Target, a thyrostimulin beta-5 subunit-like protein from Centruroides: MVIRGFFLTAMLATFVTTLSAVDPLSTLECRRTEYFYKATRTDERGRQCWDNLRVMSCWGRCDSIEIADWRFPYKKSYHPVCMHKEKILRRIKLKHCDPDAGPELRKYQYYEAITCACQFCESSTASCGNVIPYRNGRR

Starting minibinder, 79 residues: MQKILDTIKKILKAEEIKILGPLETKDDDGNTIYYFFLLTKHKDDDGNYYQEMANSNVILYDDDDFEIYIIPISLPFNQ

The predicted pose of the binder on its target:
Amino acid sequence: MVIRGFFLTAMLATFVTTLSAVDPLSTLECRRTEYFYKATRTDERGRQCWDNLRVMSCWGRCDSIEIADWRFPYKKSYHPVCMHKEKILRRIKLKHCDPDAGPELRKYQYYEAITCACQFCESSTASCGNVIPYRNGRR
Amino acid sequence: MQKILDTIKKILKAEEIKILGPLETKDDDGNTIYYFFLLTKHKDDDGNYYQEMANSNVILYDDDDFEIYIIPISLPFNQ
């Protein structure tokens, strides 16, 4: 399967072409992946703080499985999710601010992955860690 | 795709949403799976805006039948 459309910057069109050269017969396995993005905070008056961040996070495919479910309909497919297994909370100060932006506008926090794994995420909360599940439709 | 994005925006209570990607693949049953990166804009209780970042996996079974998983990368600043 061909990787499509990472558009973190205009220059990433070339980068996406490089990523699409990954063998499409290989599985896109759950892995620790580097993300580049511009983190931005804006106050009510439109003043901004921002930084271009390089963040390790989790990305990838997890194989589905079927598990007998006593409730309904007695068998259910589960799709594990590629999520942080070990993670660290990063608290940083954004490098760039408009004049007169307050010091709290510089504060930014995110999780950075140490390791990633495919783990089950139930639609009920808490069992998914910080993953938010949602189901639409009747199945 | 638009229904899925509208749903994510509602789940996250976002003012605005932008995706990067998506990577599209199939599961063993032929259902479409999307993988994409989310940029969302939020308003806190003090009226300030902030941007959040997340990954998302979506399993599309039918036009109106899908599962969404949102994996936050950033955290709210007012927790």

The site is built largely from the target's strands. The binder's fifth strand pairs with target Ile132, Tyr134 and Asn136, and the following loop pairs with target Gln109 and Tyr111. Its fourth strand runs along target Thr40 and Thr42, then passes Tyr37, Tyr35 and Trp59.

All structures and binding outcomes here come from computation, not experiment. Each candidate adds mutations to the incumbent, the best binder so far, and is compared with it.

Problem: Can I order Leu39Arg, Phe66Lys, Tyr69Phe and Leu75Met without worrying about losing binding?

Solution: No, predicted binding drops sharply, and the complex cannot be placed reliably. Binder Tyr69 originally rests against target Val81, Cys121, Val131 and Pro133, and phenylalanine keeps its ring but lacks its hydroxyl. Two positive charges arrive as well, so the cause is unresolved.

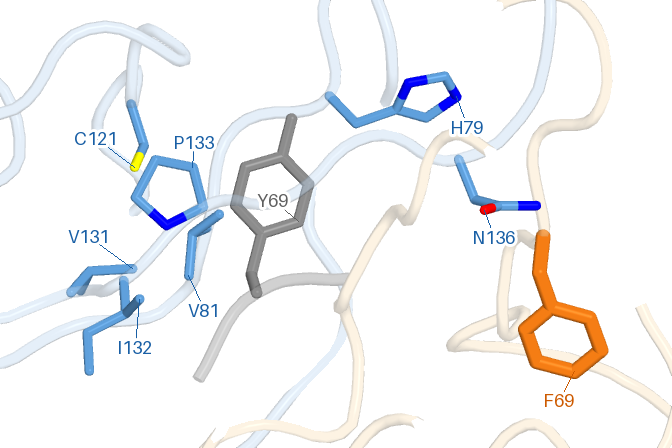
Tyr69Phe is overlaid on the earlier pose near target Val81, Val131 and Pro133, with the old side chain gray, the new orange and the target blue. In every panel, a dashed line is a polar contact in that particular model; a bond that most other predictions lack is treated as absent in the text.

Problem: Is the Ile71Leu, Phe77Glu variant a weaker or stronger partner for the target?

Solution: Apparently neither, in the model. Binder Leu71 keeps target Val131 and trades Val81 for Cys58, His84 and Asn130. Binder Glu77 gives up contact with target Arg41, Lys107 and Tyr108, while its backbone bonds to Gln109. Gains and losses may cancel, and the incumbent stays.

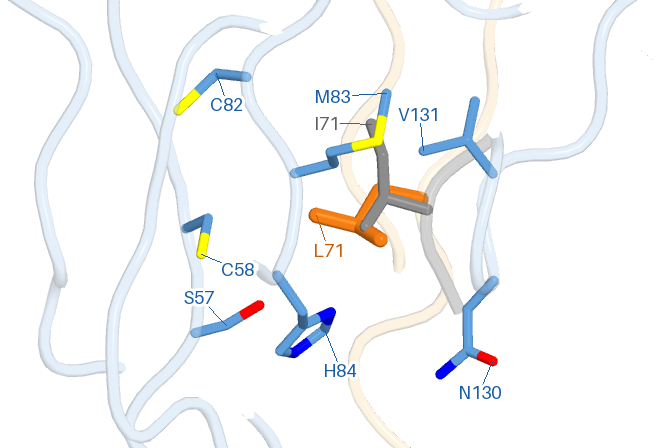
Ile71Leu is shown with target Cys58, His84, Asn130 and Val131.

Problem: Is binding gained or reduced with Asp28Glu, Ile70Tyr, Pro72Leu and Ser74Leu?

Solution: Reduced, by prediction, with no dependable structure to inspect. In the incumbent, Ile70 pairs with target Ile132, Pro72 touches target Asn130, and Ser74 touches target Tyr108. Bulkier side chains could crowd this stretch, though none is tested alone.

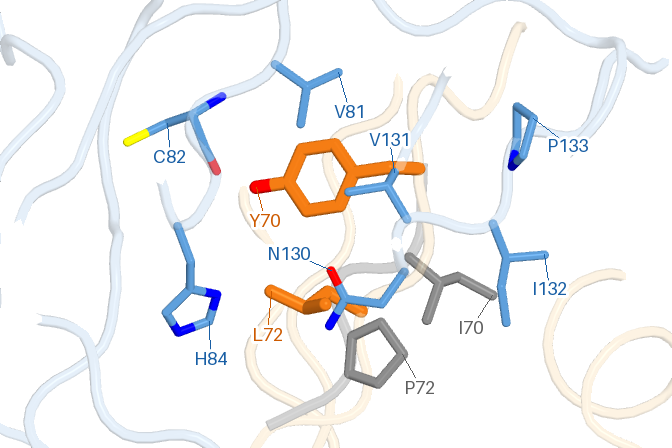
Pro72Leu and Ile70Tyr are overlaid on the earlier pose beside target Asn130 and Ile132.

Problem: What consequence do Tyr49Asn, Asp65Trp, Pro72His and Pro76Ser have for binding?

Solution: Predicted binding becomes weaker, and the docking is uncertain. Tryptophan cannot reproduce the salt bridge from binder Asp65 to target Arg135. That is one plausible cost; another is altering binder Tyr49, whose backbone pairs with target Thr42.

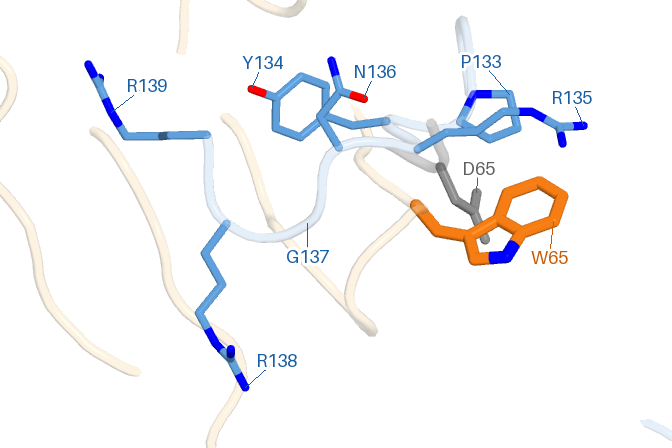
Asp65Trp is shown with target Arg135, Arg138 and Arg139.

Problem: Can I order Gln51Asp and Pro72Ile without putting binding at risk?

Solution: Yes, the model says binding should improve, and this candidate becomes the incumbent. Proline has no backbone NH to donate. Binder Ile72 does, and it now pairs with target Asn130 while lying against Ile132, extending the strand pairing. On the fourth strand, Asp51 keeps the pairing with target Thr40, loses glutamine's bond to Lys38, and adds backbone bonds to Tyr37 and Tyr108. Either mutation could contribute.

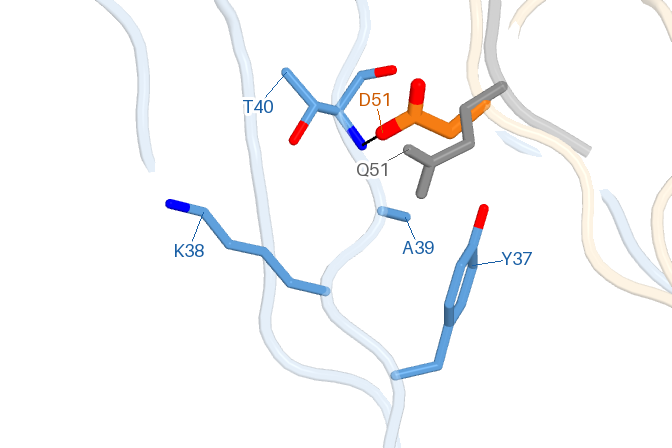
Gln51Asp is shown with target Tyr37, Lys38 and Thr40.

Problem: Do Asp64Ser and Glu67Pro make a weaker or stronger partner?

Solution: Much weaker, the prediction suggests, with no trustworthy arrangement. Binder Glu67 loses the charge it offers target Arg135, and proline probably distorts the fifth strand. Binder Asp64 bonds to target Asn136 through its backbone, which serine could in principle preserve.

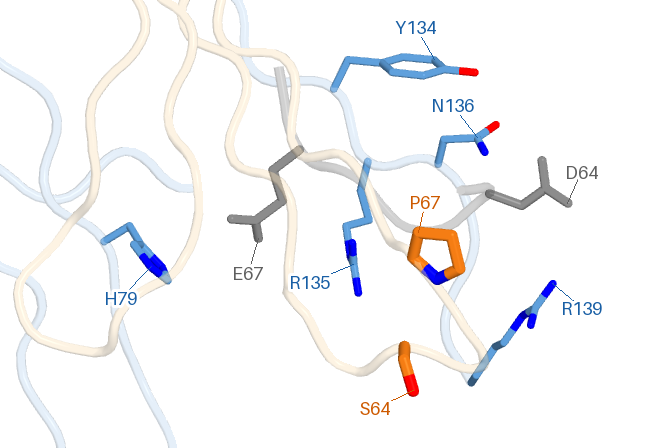
Glu67Pro and Asp64Ser are overlaid on the earlier pose near target Arg135 and Asn136.

Problem: Is binding gained or reduced with Leu23Arg, Asp62Asn, Asp64Asn and Ile71Met?

Solution: Reduced, as modelled. Binder Arg23 leans on target Trp59, and Asn64 retains the bond to target Asn136. Binder Met71 exchanges target Val81 for Met83 and His84, while its neighbor Ile72 loses side contact with target Asn130. The binder also becomes less negative, which may suit the target's arginine-rich tail poorly.

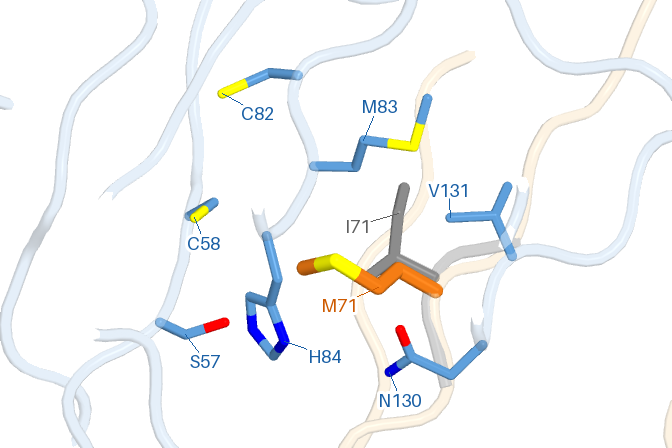
Ile71Met is shown with target Met83, His84 and Val131.

Problem: What do Met53Tyr, Ile70Arg, Ser74Val and Phe77Val do to binding?

Solution: Computed binding becomes far weaker, leaving the binder's position unclear. Binder Met53 fits against target Tyr35 and Tyr37, where a rigid ring may be awkward. Arginine at 70 puts positive charge in the strand facing the target's tail. Both explanations are tentative, with two loop mutations also present.

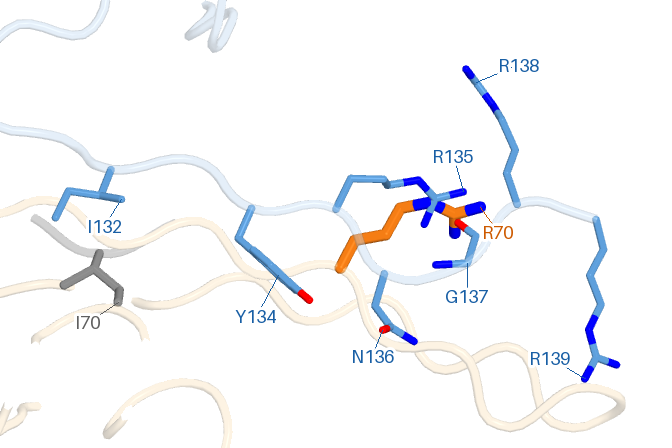
Ile70Arg is overlaid on the earlier pose near target Ile132, Tyr134 and Arg135.

Problem: Can I safely order Met53Trp, Tyr61Leu, Asp65Met and Ile70Met?

Solution: No, binding is expected to fall steeply, and no credible complex emerges. Leucine cannot make binder Tyr61's hydrogen bond to target His79, and methionine cannot make Asp65's salt bridge to target Arg135. Position 53 again receives a large ring, so several costs may add up.

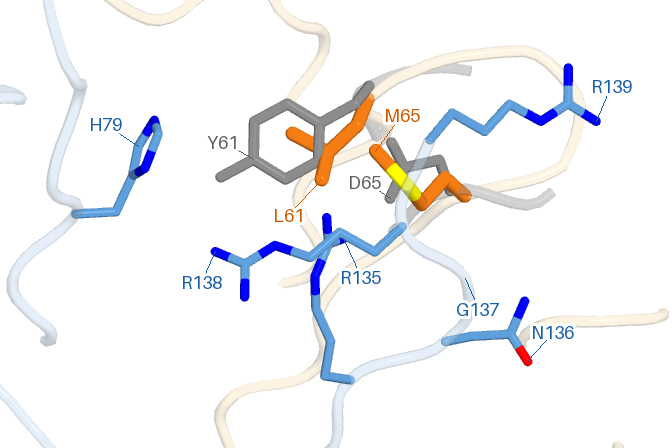
Asp65Met and Tyr61Leu are overlaid on the earlier pose beside target His79 and Arg135.

Problem: Is the Phe66Tyr, Ile73Tyr variant a weaker or stronger partner?

Solution: Weaker, it appears from the model. Binder Tyr66 still pairs with target Asn136 but loses the backbone bond to Arg135. Binder Tyr73 reaches target His84 and bonds to the Cys58 backbone, leaving Tyr35. Elsewhere, binder Asn55 loses its bond to target Tyr35, so making room for the ring may cost neighboring contacts.

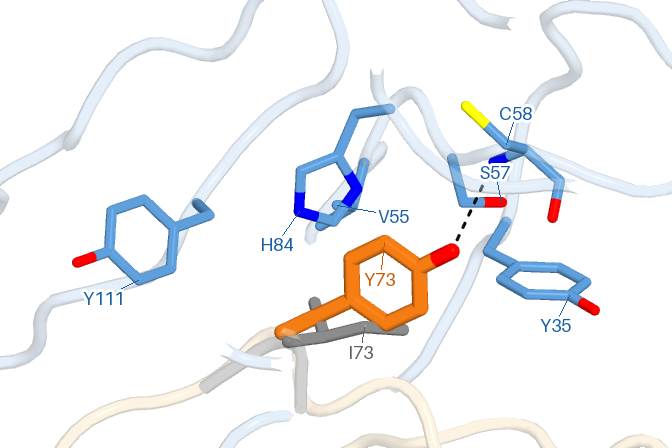
Ile73Tyr is shown with target Tyr35, Ser57, Cys58 and His84.

Problem: Is binding gained or reduced with Ile59Pro and Asp65Ile?

Solution: Greatly reduced, by prediction, and the model cannot settle the complex. Binder Ile59 touches target His79 from the fourth strand, which proline may disrupt. Asp65 again loses its charge. Every replacement of that aspartate has fared poorly, though always alongside other mutations.

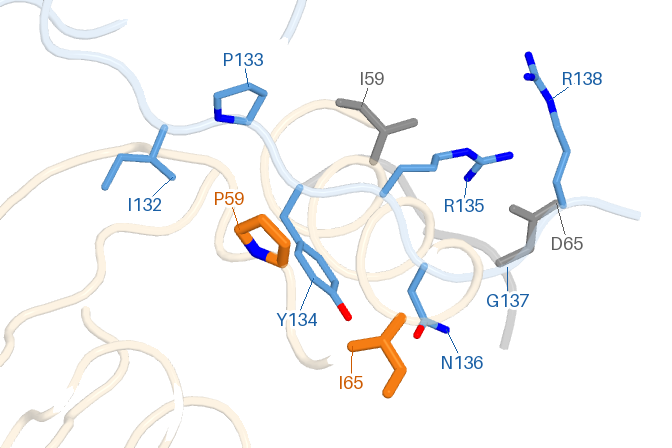
Asp65Ile and Ile59Pro are overlaid on the earlier pose with target Tyr134, Arg135 and Asn136.

Problem: What consequence do Asp44Ser and Tyr50Ile have for binding?

Solution: Essentially none; predicted binding is unchanged and the incumbent stays. Both original residues only graze the target, near Arg41. Binder Ser44 makes no lasting contact, while Ile50 settles against target Arg41 and Tyr108. This edge seems tolerant.

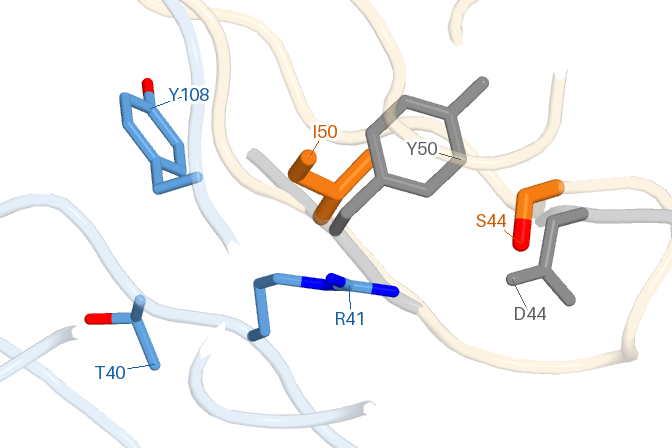
Tyr50Ile and Asp44Ser are shown with target Thr40, Arg41 and Tyr108.

Problem: Can I order Gly21Glu and Phe66Leu without worrying about losing binding?

Solution: Yes, predicted binding improves, and both are carried forward. Binder Glu21, in a loop, merely brushes target Trp59. Binder Leu66 retains backbone pairing with target Asn136 but sheds the ring's contact with it. Nearby, binder Asp63 gains salt bridges to target Arg138 and Arg139, while Tyr61 loses its bond to target His79. The smaller side chain may let the target's tail reach the binder's acids, though Glu21 could also help.

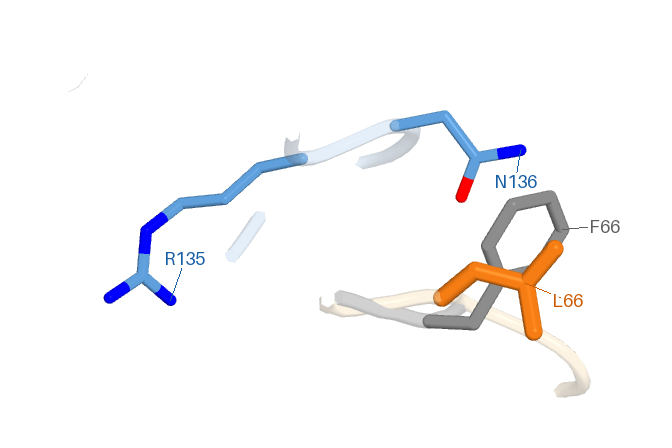
Phe66Leu is shown with target Arg135 and Asn136.

Problem: Do Phe37Glu and Asp63Phe make a weaker or stronger partner?

Solution: Far weaker, in the model, with no convincing placement. Binder Phe37 lies against target Tyr35 and Trp59, an aromatic patch likely to disfavor a buried charge. Phenylalanine at 63, conversely, cannot form the salt bridges to target Arg138 and Arg139.

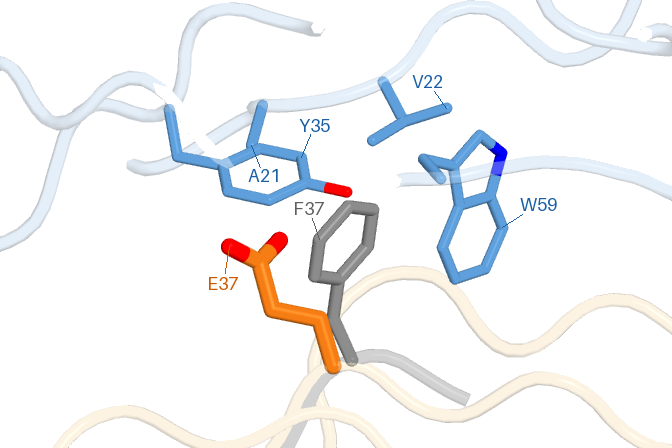
Phe37Glu is overlaid on the earlier pose beside target Tyr35 and Trp59.

Problem: Is binding gained or reduced with Lys18Tyr, Phe37Pro, Tyr69Phe and Gln79Tyr?

Solution: Predicted binding is sharply reduced, and the binder shifts. Phe69 touches only target Ile132, abandoning the pocket around Val81 and the tyrosine's hydrogen bond to Arg135. The binder's helix also leaves target Tyr134. Binder Pro37 still touches target Tyr35 and Trp59 but may deform its own strand. Positions 18 and 79 stay clear of the target.

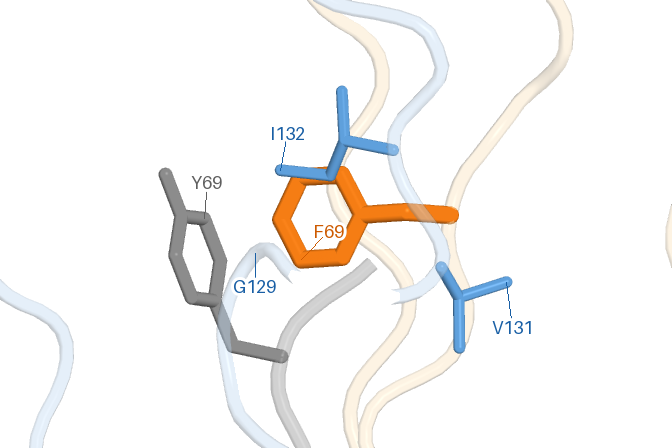
Tyr69Phe is shown near target Val131 and Ile132, with the old binder overlaid on the new pose.

Problem: What consequence do Pro22Val and Ile73His have for binding?

Solution: Computed binding becomes much weaker. Binder His73 touches target Ser57 and pairs with Tyr111 just as isoleucine does, and position 22 makes no stable contact either way. Binder Asp63 loses target Arg138, and Ile72 loses side contact with target Asn130. These modest changes do not explain so large a drop.

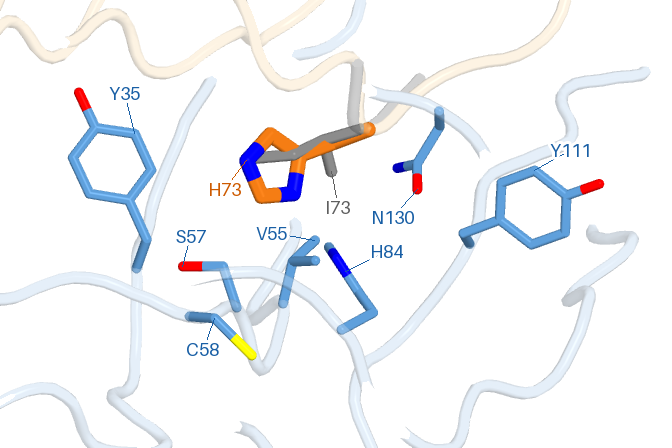
Ile73His is shown with target Ser57, His84 and Tyr111.

Problem: Can I order Leu66Tyr and Gln79Leu without putting binding at risk?

Solution: No, the model suggests binding likely drops. With a ring back at 66, earlier contacts return, including binder Tyr61's bond to target His79, but Asp63's salt bridges to target Arg138 and Arg139 vanish. This reversal supports the idea that leucine favors those bridges. Binder Leu79 gains contact with target Glu104 and Lys107, without a net benefit.

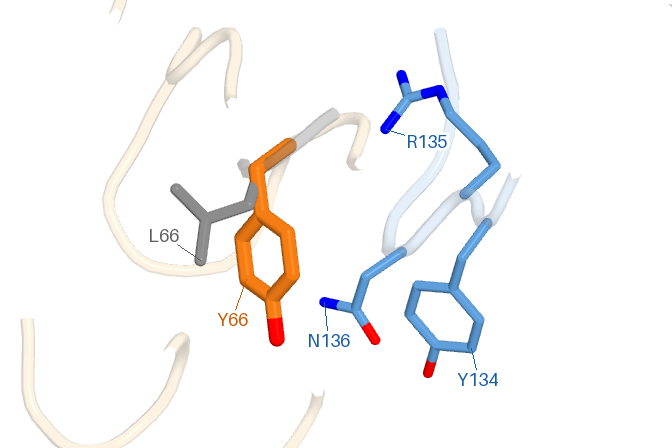
Leu66Tyr is shown with target Tyr134, Arg135 and Asn136.

Problem: Is the Asn48Ile, Met53Leu, Ile73His, Ser74Gly variant a weaker or stronger partner?

Solution: Stronger, it appears from the prediction, and it becomes the incumbent. Binder Ile48 moves from target Asp43 to Arg41 and Leu105, while Leu53 adds target Val55 to its contacts with Tyr35 and Tyr37. Binder His73 now touches target Val55 and His84 and adds hydrogen bonds to Ser57 and the Tyr111 backbone. Gly74 gives up serine's bond to target Tyr108, and the following loop releases target Gln109.

Histidine at 73 has now appeared in both a loss and a gain, so context probably matters. Flexible glycine may let it settle, but no candidate isolates that effect.

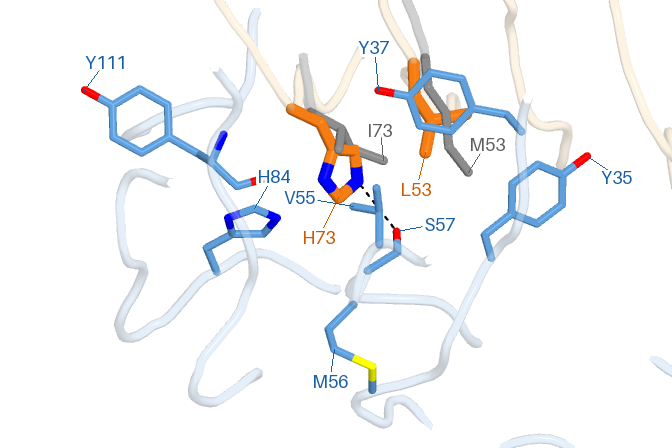
Ile73His and Met53Leu are shown with target Tyr35, Tyr37, Val55, Ser57 and Tyr111.

Problem: Is binding gained or reduced with Phe36Leu and Leu53Gln?

Solution: Heavily reduced, as modelled, with the binder displaced. Position 36 only skims target Trp59 before and after. Binder Gln53, however, loses leucine's contacts with target Tyr35, Tyr37 and Val55, suggesting that a polar amide suits this hydrophobic patch poorly. The incumbent stays.

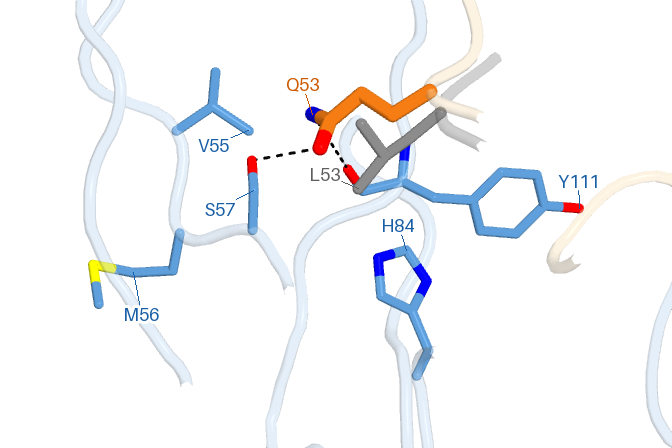
Leu53Gln is shown near target Val55 and Ser57, with the old binder overlaid on the new pose.

The best design carries Gly21Glu, Asn48Ile, Gln51Asp, Met53Leu, Phe66Leu, Pro72Ile, Ile73His and Ser74Gly. It has a confidently modelled interface and is predicted to bind far better than the start.

Final sequence: MQKILDTIKKILKAEEIKILEPLETKDDDGNTIYYFFLLTKHKDDDGIYYDELANSNVILYDDDDLEIYIIIHGLPFNQ

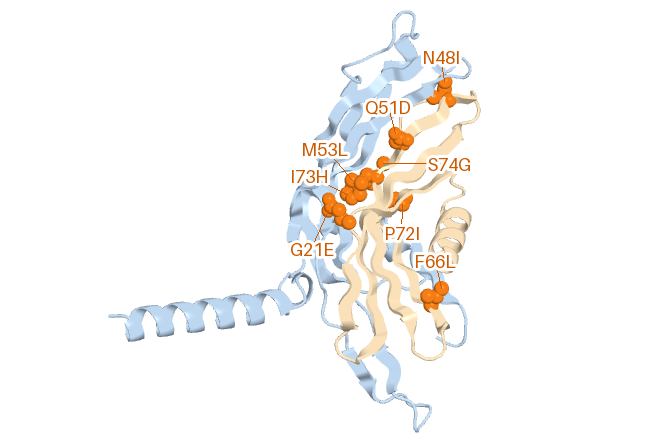
The whole final complex shows the target in pale blue, the binder in pale orange and the mutated side chains as orange spheres.

What does this target want? The predictions favor continuous strand pairing, with binder positions 66, 68, 70 and 72 along target Asn136, Tyr134, Ile132 and Asn130, and positions 49 and 51 along target Thr42 and Thr40. Isoleucine at 70 and 72, leucine at 66 and aspartate at 51 fit that arrangement.

They also favor hydrophobic side chains on the target's nonpolar patches: Phe37 against target Tyr35 and Trp59, Leu53 against target Tyr37 and Val55, and Tyr69 with Ile71 against target Val81 and Val131. Acids at binder positions 63, 65 and 67 meet the target's arginine-rich tail. His73 supplies hydrogen bonds near target Ser57, but is favored only in the company of Ile48, Leu53 and Gly74.

The predictions argue against proline in the binder's strands, loss of those acids, polar or charged residues at 37 and 53, and large rings at 53 and 66. Since every candidate combines mutations, each of these preferences remains an inference.